# Editing a minibinder against a GIY-YIG domain protein

The target was a GIY-YIG domain-containing protein from Candidatus Woesearchaeota.

Target sequence: MSDSSEPSTTARGNASTSAAAGRRAYVLVSYSLSGLPNLTKIQVSRRVNGYRSKKYVKGLVGGVREYTYPGLKDEPDVIHVAESALLLPKNDLATGFMEFLRRKLVTYTSREVWLQ

Starting binder: QFYLNLEGYSSRVARRLRRLIREAARNPENAQEAQSYVEYALNDPSMSDDDLVEDLNLVLEYFFGVEEEED

Structure prediction before any mutation:
């Protein structure tokens, strides 16, 4: 926070190229589920694609509610570029997803990408 | 034999662990694989209670057909 408003570049006039303006940083995360247990594959699919869950509700007569949980692919700034690859904004979505993949022992690669 | 120490877990987590012990005793064909998932989740220090509950619900559903209950 304290560094976001205090540029100290002496090259500010030289860095006024239009190619740098308006581009946003993303992280391309590509992962592999090969060799992982089926339950792990389900956990990753749920995080990426979302899922529906029916839950019994104590005290509700006739008592099942259906819940829909969106996946990362449903976030407005996320692009599901292939079955096992996401382009995520360089923010908590990207770091959270990579942390999730690490927790599930999923092999992945990441690289920064700049898009218009 | 499906053994779990239930001390030190929240009531939400402990309830699901007790259910898992019961289901594994009734349906031993999946018990070993289910135990492996549960032990891995319980040994991960980065797991919150919500993370654990989600994983335990999935294990219950996947291996034992137990439908989720709302807390």
């Amino acid at each position: 926070m304290s560094d976001s408003s205090e540029p100290s570049t002496t090259a500010r006039g030289n860095a006024s190229t239009s190619a740098a303006a308006g581009r946003r940083a993303y992280v391309l995360v590509s992962y592999s589920l090969s060799g992982l247990p089926n339950l792990t594959k389900i956990q990753v699919s749920r995080r990426v694609n979302g899922y529906r869950s029916k839950k019994y509700v104590k005290g509700l007569v006739g008592g099942v509610r259906e819940y829909t949980y969106p996946g990362l692919k449903d976030e407005p700034d996320v692009i599901h570029v292939a079955e096992s690859a996401l382009l995520l904004p360089k923010n908590d979505l990207a770091t959270g997803f990579m942390e999730f993949l690490r927790r599930k022992l999923v092999t992945y690669t990441s690289r920064e990408v700049w898009l218009q | 034999q499906f053994y779990l120490n239930l001390e030190g877990y929240s009531s939400r987590v402990a309830r699901r662990l007790r259910r898992l012990i019961r289901e594994a005793a009734r349906n031993p064909e999946n018990a070993q694989e289910a135990q492996s998932y549960v032990e891995y989740a319980l040994n991960d220090p980065s797991m919150s209670d919500d993370d654990l509950v989600e994983d335990l619900n999935l294990v219950l559903e996947y291996f034992f057909g137990v439908e989720e209950e709302e807390d």

All structures and binding effects described here were computed, and none were measured.

## Trial 1: Tyr37 to Gln, Asp55 to Glu

With these two edits, predicted binding was much stronger. In the binder's second helix, Gln37 still rested against target Leu39, as tyrosine had, and its amide added a hydrogen bond to target Gln43. In the third helix, Glu55 kept aspartate's hydrogen bond to target Gln43 and salt bridge with Lys104.

Elsewhere, binder Glu54 paired with target Lys55, Phe63 met target Leu39, and Leu58 reached target Arg46, which lost its salt bridge to binder Glu61. The gain could not be assigned to either edit alone. This design became the incumbent, the base for further edits.

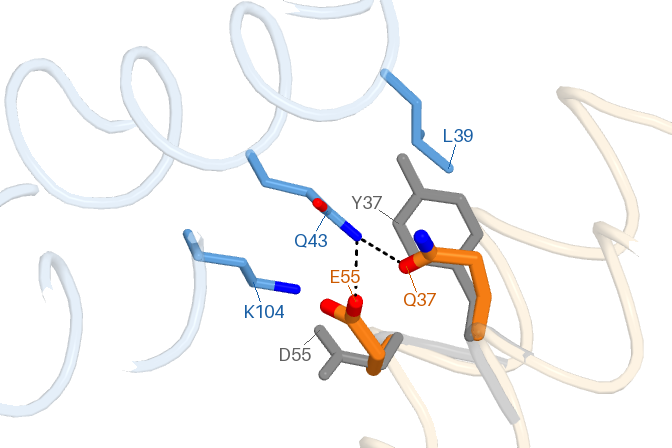
Tyr37 to Gln and Asp55 to Glu near target Leu39, Gln43 and Lys104, with the old binder overlaid on the new pose, old side chains gray, new ones orange and target residues blue. Dashes in these pictures mark polar contacts in a single prediction; the text goes by what most predictions agree on, which may be fewer bonds.

## Trial 2: Asn5 to Pro, Glu54 to Asp

This pair scored far below the incumbent. Binder position 5, in a loop, made no lasting contact either way. In the third helix, the shorter Asp54 kept the salt bridge to target Lys55 but hydrogen-bonded to target Tyr51 instead of Tyr69. The binder's tail also lost its backbone hydrogen bonds to target Tyr56, which may have loosened its hold on that strand.

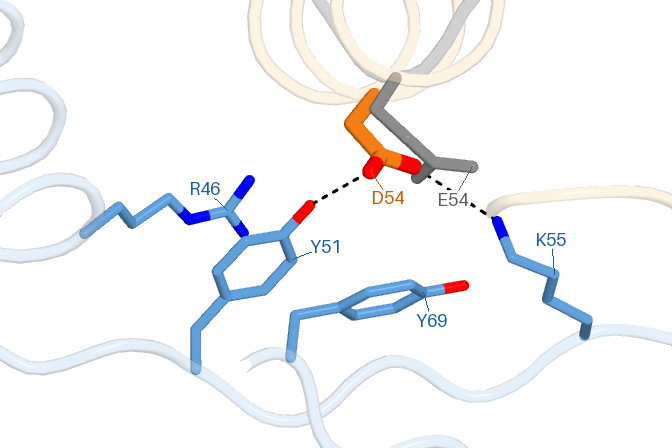
Glu54 to Asp, with target Tyr51, Lys55 and Tyr69.

## Trial 3: Ser11 to Arg, Glu54 to Asp

Computed binding went down sharply. Neither serine nor arginine at position 11, in the binder's first helix, engaged the target. Asp54 again switched from target Tyr69 to Tyr51, and binder Glu68 lost its backbone bond to target Tyr56.

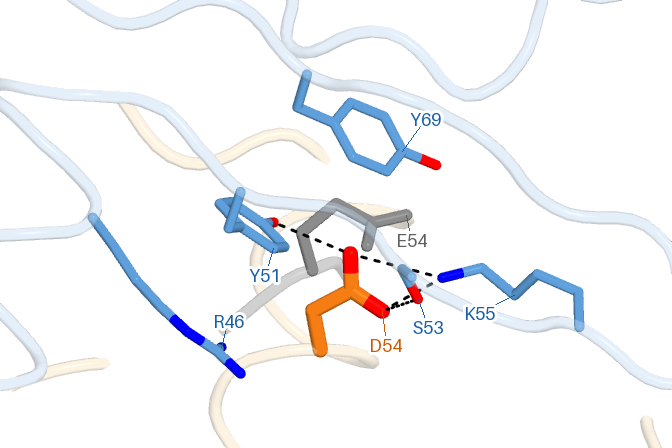
Glu54 to Asp among target Tyr51, Ser53, Lys55 and Tyr69.

## Trial 4: Tyr9 to Glu, Ser10 to Pro, Glu54 to Asp

The predicted effect was negative. The binder's loop positions 9 and 10 stayed out of the interface, while Asp54 bonded to target Tyr51 and lost both Lys55 and Tyr69. Three setbacks sharing Asp54 suggested that glutamate's reach mattered, although aspartate was never tried alone.

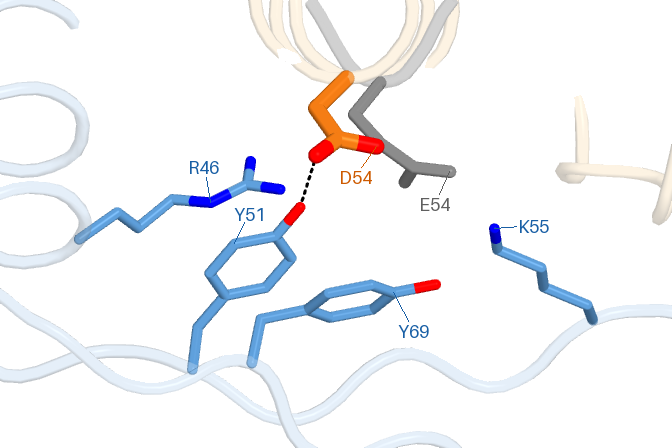
Glu54 to Asp beside target Tyr51, Lys55 and Tyr69.

## Trial 5: Tyr40 to Ala, Glu67 to Asp, Glu70 to Phe

These edits were predicted to impair binding severely. In the binder's second helix, Tyr40 had lain against target Arg103 and Lys104 and hydrogen-bonded to the Arg103 backbone, and alanine did neither. In the tail, Asp67 added a hydrogen bond to target Tyr56. Phe70 still lay against the target but, lacking a polar side chain, lost the hydrogen bond to target Tyr67. The losses at 40 and 70 were both plausible causes.

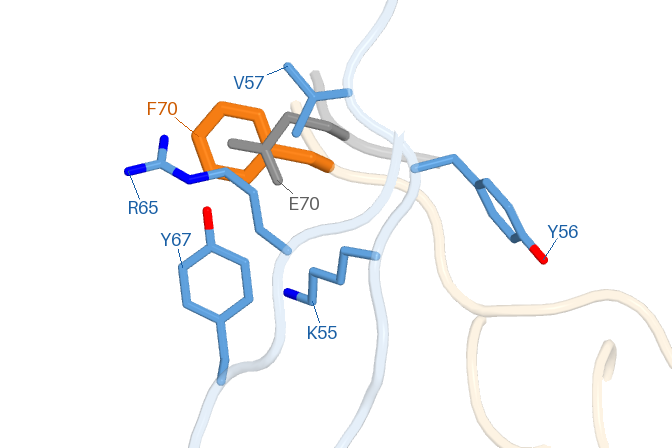
Glu70 to Phe, with target Lys55, Tyr56, Val57 and Tyr67.

## Trial 6: Phe2 to Trp, Asp51 to Glu, Glu68 to Pro

This combination scored above the incumbent. Binder positions 2, in a loop, and 51, in the third helix, had no stable contacts before or after. Pro68 gave up glutamate's contacts with target Ser53 and Lys55 but kept the backbone bond to Tyr56. Proline restricts the backbone and may have steadied the tail, but the contacts alone did not explain the gain. All three edits were carried forward in the new incumbent.

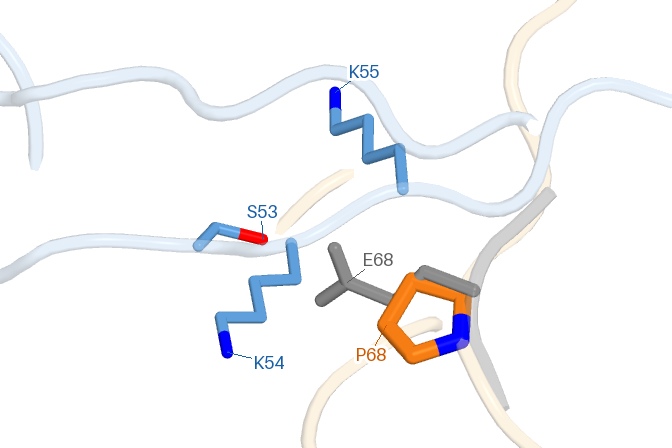
Glu68 to Pro beside target Ser53, Lys54 and Lys55.

## Trial 7: Gln37 to Ala, Tyr40 to Glu, Tyr62 to Glu

Predicted binding was far weaker, and the model could not place the binder reliably. The edits removed the amide that bonded to target Gln43 and the ring beside target Arg103. They also put a charge where Tyr62, in the binder's third helix, had covered target Leu39 and Ile42, and burying charge against hydrocarbon is usually costly.

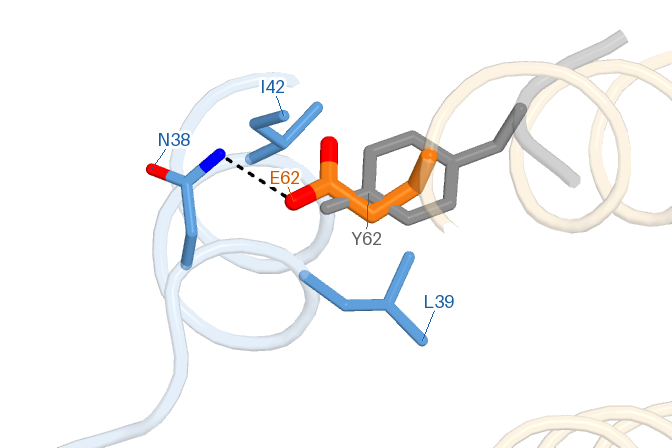
Tyr62 to Glu near target Asn38, Leu39 and Ile42.

## Trial 8: Asn43 to Phe, Asp44 to Ala, Glu51 to Arg

Here the predicted effect was strongly negative. In the loop after the binder's second helix, Asp44 had formed a salt bridge with target Arg103, which alanine only brushed. Phe43 lost asparagine's faint contact with the same arginine, and Arg51 brought positive charge close to target Arg47. A lost attraction and a new repulsion probably outweighed the contacts gained elsewhere.

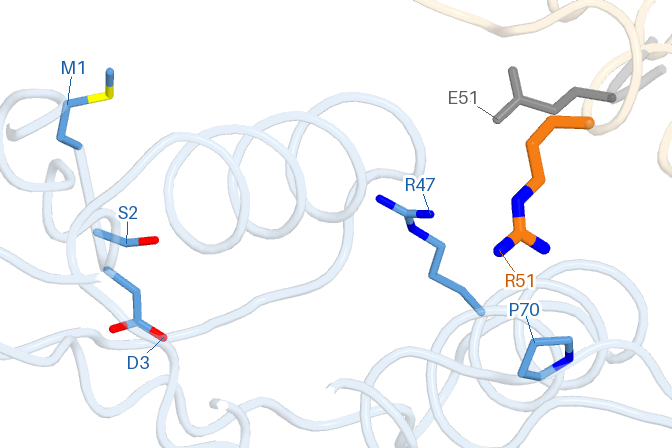
Glu51 to Arg near target Asp3 and Arg47.

## Trial 9: Asp44 to Trp, Glu70 to His

Computed binding dropped steeply. Binder Trp44 lay against target Arg103 and Lys104 but could not form a salt bridge. His70 bonded to target Ser53 and Tyr69, giving up glutamate's salt bridge with Arg65 and its hydrogen bonds to Tyr56 and Tyr67. The binder shifted, and its Glu54 parted from target Lys55. The new contacts apparently could not replace these charge pairs.

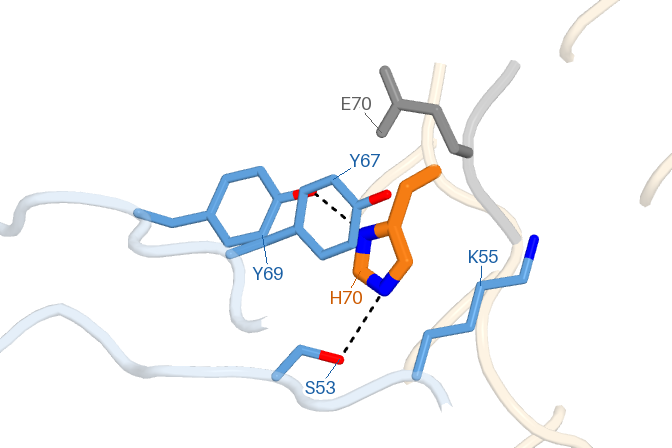
Glu70 to His with target Ser53, Lys55, Tyr67 and Tyr69, the old binder overlaid on the new pose.

## Trial 10: Tyr40 to Gln, Asp50 to His, Asn57 to Gln

Predicted binding was essentially unchanged, and the incumbent stayed. Binder Gln40 traded tyrosine's contacts with target Arg103 for packing and a hydrogen bond with Lys104. In the third helix, His50 made a new contact with target Tyr69, while Gln57 lost a marginal one with Lys55. Gains and losses may have cancelled.

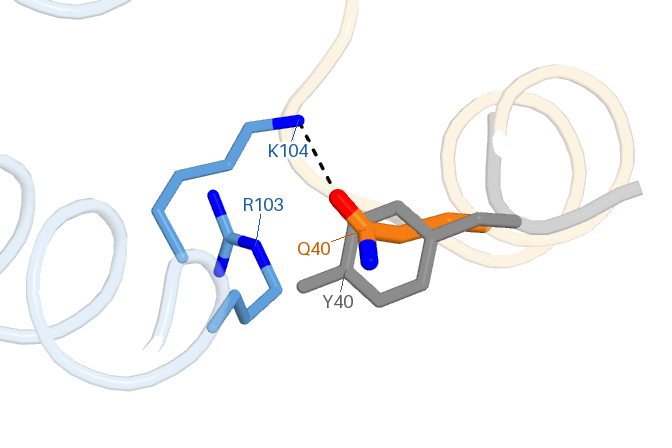
Tyr40 to Gln beside target Arg103 and Lys104.

## Trial 11: Glu55 to Arg, Tyr62 to Leu

The variant scored far below the incumbent and had no dependable pose. Arg55 put a positive charge where the binder had paired with target Lys104. Leu62 remained hydrophobic but offered less surface for covering target Leu39 and Ile42. Either could have been responsible.

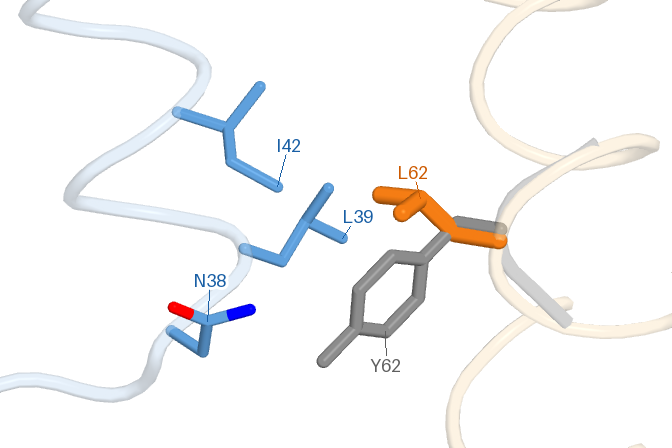
Tyr62 to Leu, overlaid on the incumbent's pose, near target Leu39 and Ile42.

## Trial 12: Gln37 to Arg, Glu51 to Lys, Tyr62 to Trp

Together these were predicted to impair binding greatly, leaving the binder's placement uncertain. Arg37 replaced the neutral partner of target Gln43, and with Lys51 it added positive charge toward an already basic surface. Trp62 may also have been too bulky beside target Leu39 and Ile42.

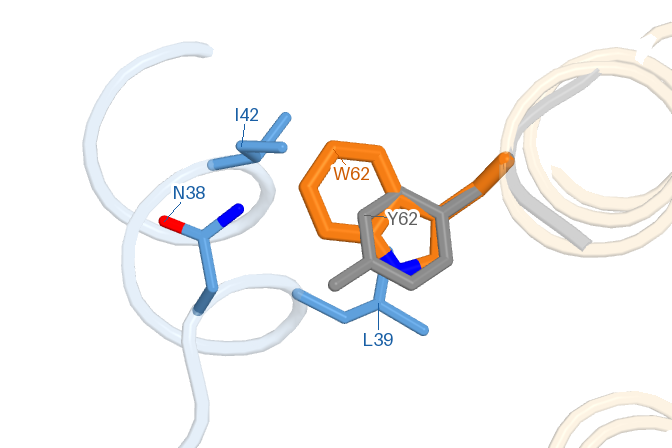
Tyr62 to Trp, overlaid on the incumbent's pose, near target Leu39 and Ile42.

## Trial 13: Asp44 to Glu, Glu51 to Ser

Predicted binding became much weaker, with no trustworthy pose. Binder Glu44 kept the charge that had paired with target Arg103, and Glu51 had held no persistent contact, so the contacts offered little explanation. The loop may have needed aspartate's shorter geometry, or the charge at 51 may have helped from a distance.

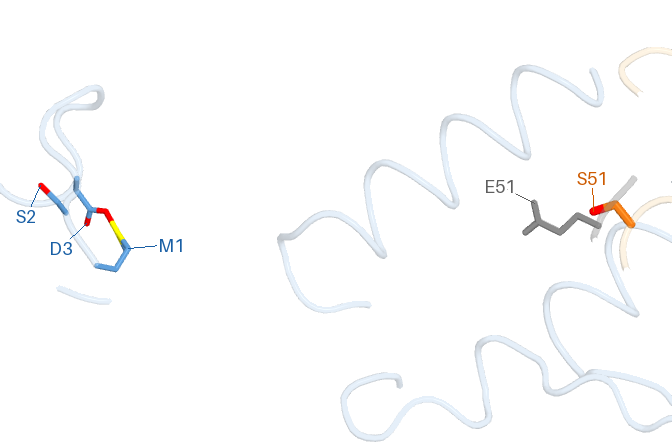
Glu51 to Ser near target Met1, Ser2 and Asp3.

## Trial 14: Asp44 to Ser, Glu54 to Pro, Tyr62 to Gln

The predicted effect was large and negative, and no reliable complex emerged. The binder gave up the acids facing target Arg103 and Lys55, along with the ring over Leu39 and Ile42. Proline could also have distorted its third helix.

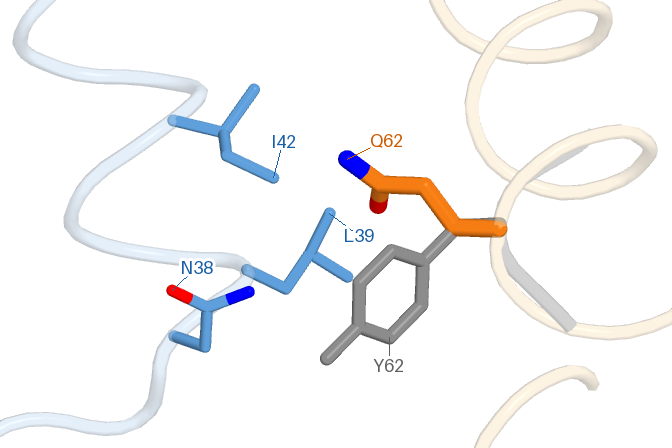
Tyr62 to Gln, overlaid on the incumbent's pose, near target Leu39 and Ile42.

## Trial 15: Ser36 to Ala, Glu51 to Leu, Glu55 to Asp

Computed binding went down a long way. Binder position 36, in the second helix, stayed clear of the target, and Leu51 merely grazed target Arg47. Asp55 scarcely reached target Gln43 and Lys104. Aspartate had bonded to both in the starting design, so glutamate's extra length seemed to matter in this later setting.

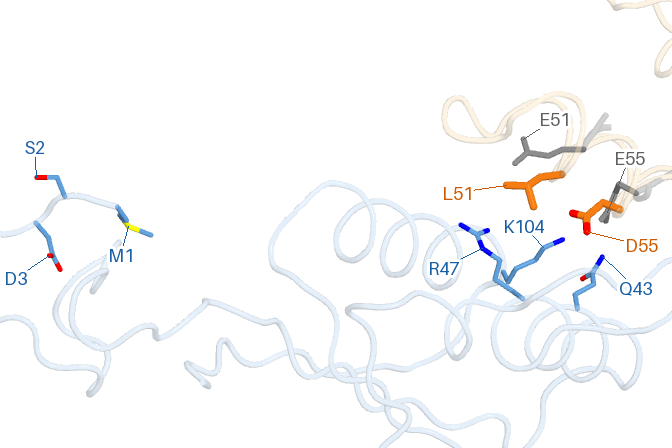
Glu55 to Asp and Glu51 to Leu, with target Gln43, Arg47 and Lys104.

## Trial 16: Glu51 to Asp, Leu58 to Met

This pair scored well below the incumbent, by a wide margin and without a credible pose. Leu58, in the binder's third helix, had nestled against target Leu39, Ile42 and Arg46. Since Asp51 had been tolerated in earlier designs, suspicion fell on methionine, whose flexible, unbranched chain may have fitted less snugly.

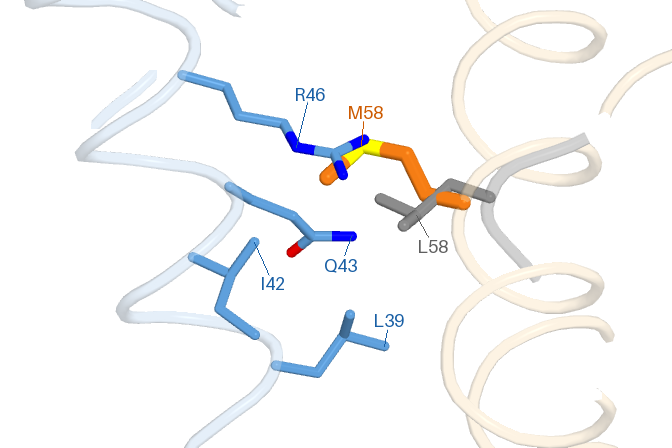
Leu58 to Met among target Leu39, Ile42, Gln43 and Arg46.

## Trial 17: Glu55 to Ile, Glu69 to Ala

Predicted binding was again far weaker, and the pose was unresolved. Binder Glu69, in the tail, had only skimmed target Lys55 and Tyr56. The likelier cause was Ile55, which could neither hydrogen-bond to target Gln43 nor pair with Lys104.

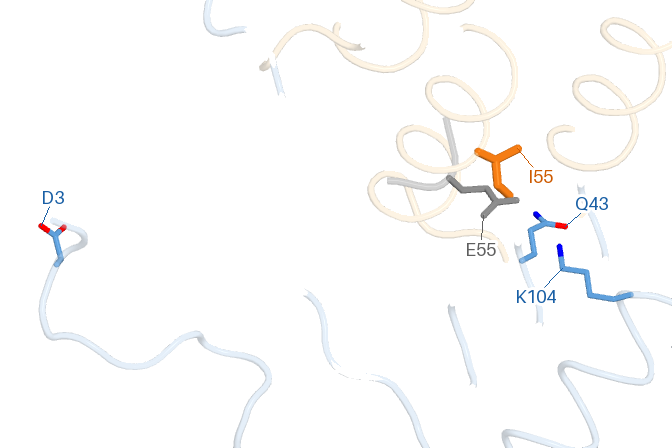
Glu55 to Ile near target Gln43 and Lys104.

## Trial 18: Tyr40 to Gln, Glu51 to Asn

These edits were predicted to impair binding badly, and the binder found no convincing position. Gln40 removed the ring beside target Arg103, yet trial 10 had tolerated it. Either its companions there had compensated, or the charge at binder position 51 mattered despite making no direct contact.

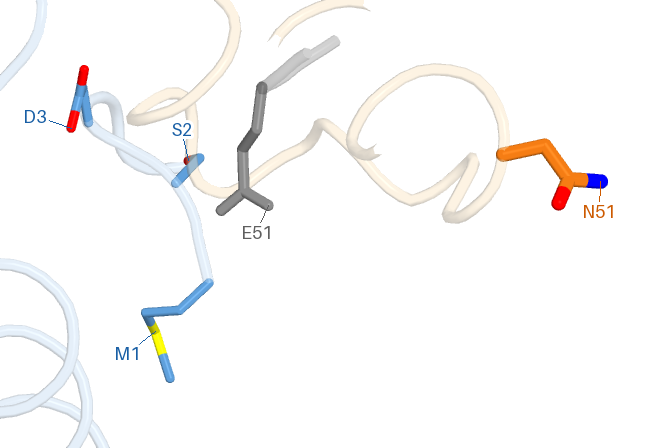
Glu51 to Asn, overlaid on the incumbent's pose, near target Met1, Ser2 and Asp3.

## Trial 19: Asn57 to Glu, Leu58 to Trp

Computed binding fell heavily, with no reliable pose. Binder Asn57 had been only marginally in touch with target Lys55, whereas Leu58 sat against target Leu39, Ile42 and Arg46. Tryptophan was probably too large for that space.

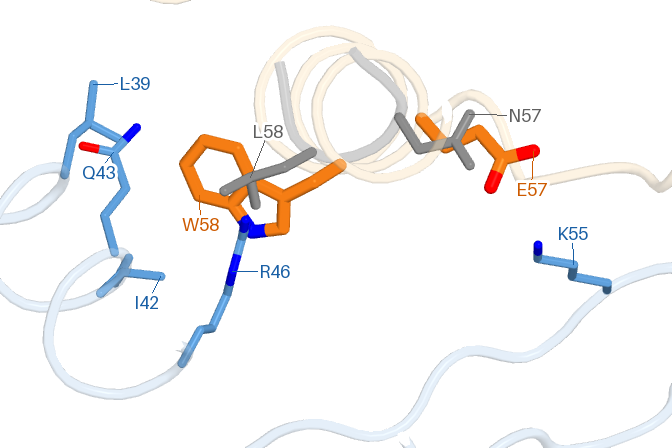
Leu58 to Trp and Asn57 to Glu, with target Leu39, Ile42, Arg46 and Lys55.

## The resulting design

The best design came from trial 6 and carried Phe2 to Trp, Tyr37 to Gln, Asp51 to Glu, Asp55 to Glu and Glu68 to Pro. Its predicted binding was much stronger than the starting binder's, and its interface was modelled with confidence.

Final binder: QWYLNLEGYSSRVARRLRRLIREAARNPENAQEAQSQVEYALNDPSMSDDELVEELNLVLEYFFGVEPEED

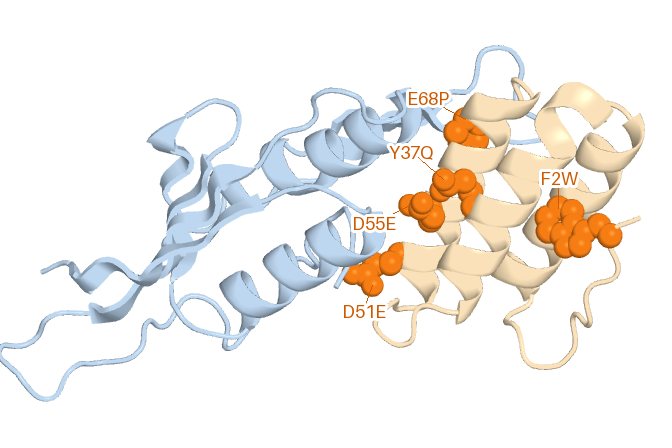
The whole final complex, with the target pale blue, the binder pale orange and side chains that differ from the start as orange spheres.

## What this target wanted

The predictions favored a fitted hydrophobic center ringed by acids, though edits always came in groups, so individual preferences remained inferences. Binder Leu58, Tyr62 and Phe63 covered the helical patch around target Leu39 and Ile42, while Gln37 supplied an amide for target Gln43.

Around that center, the favored binder had Asp44 and Tyr40 facing target Arg103, and long glutamates at 54 and 55 reaching target Lys55 and Lys104. In its tail, Pro68 and Glu70 bonded to the backbone of target Tyr56, and Glu70 also engaged target Arg65 and Tyr67.

The predictions argued against replacing Leu58 or Tyr62, shortening or removing the interface acids, and adding positive charge toward this basic surface. Even binder position 51, without a lasting contact, was best left as glutamate.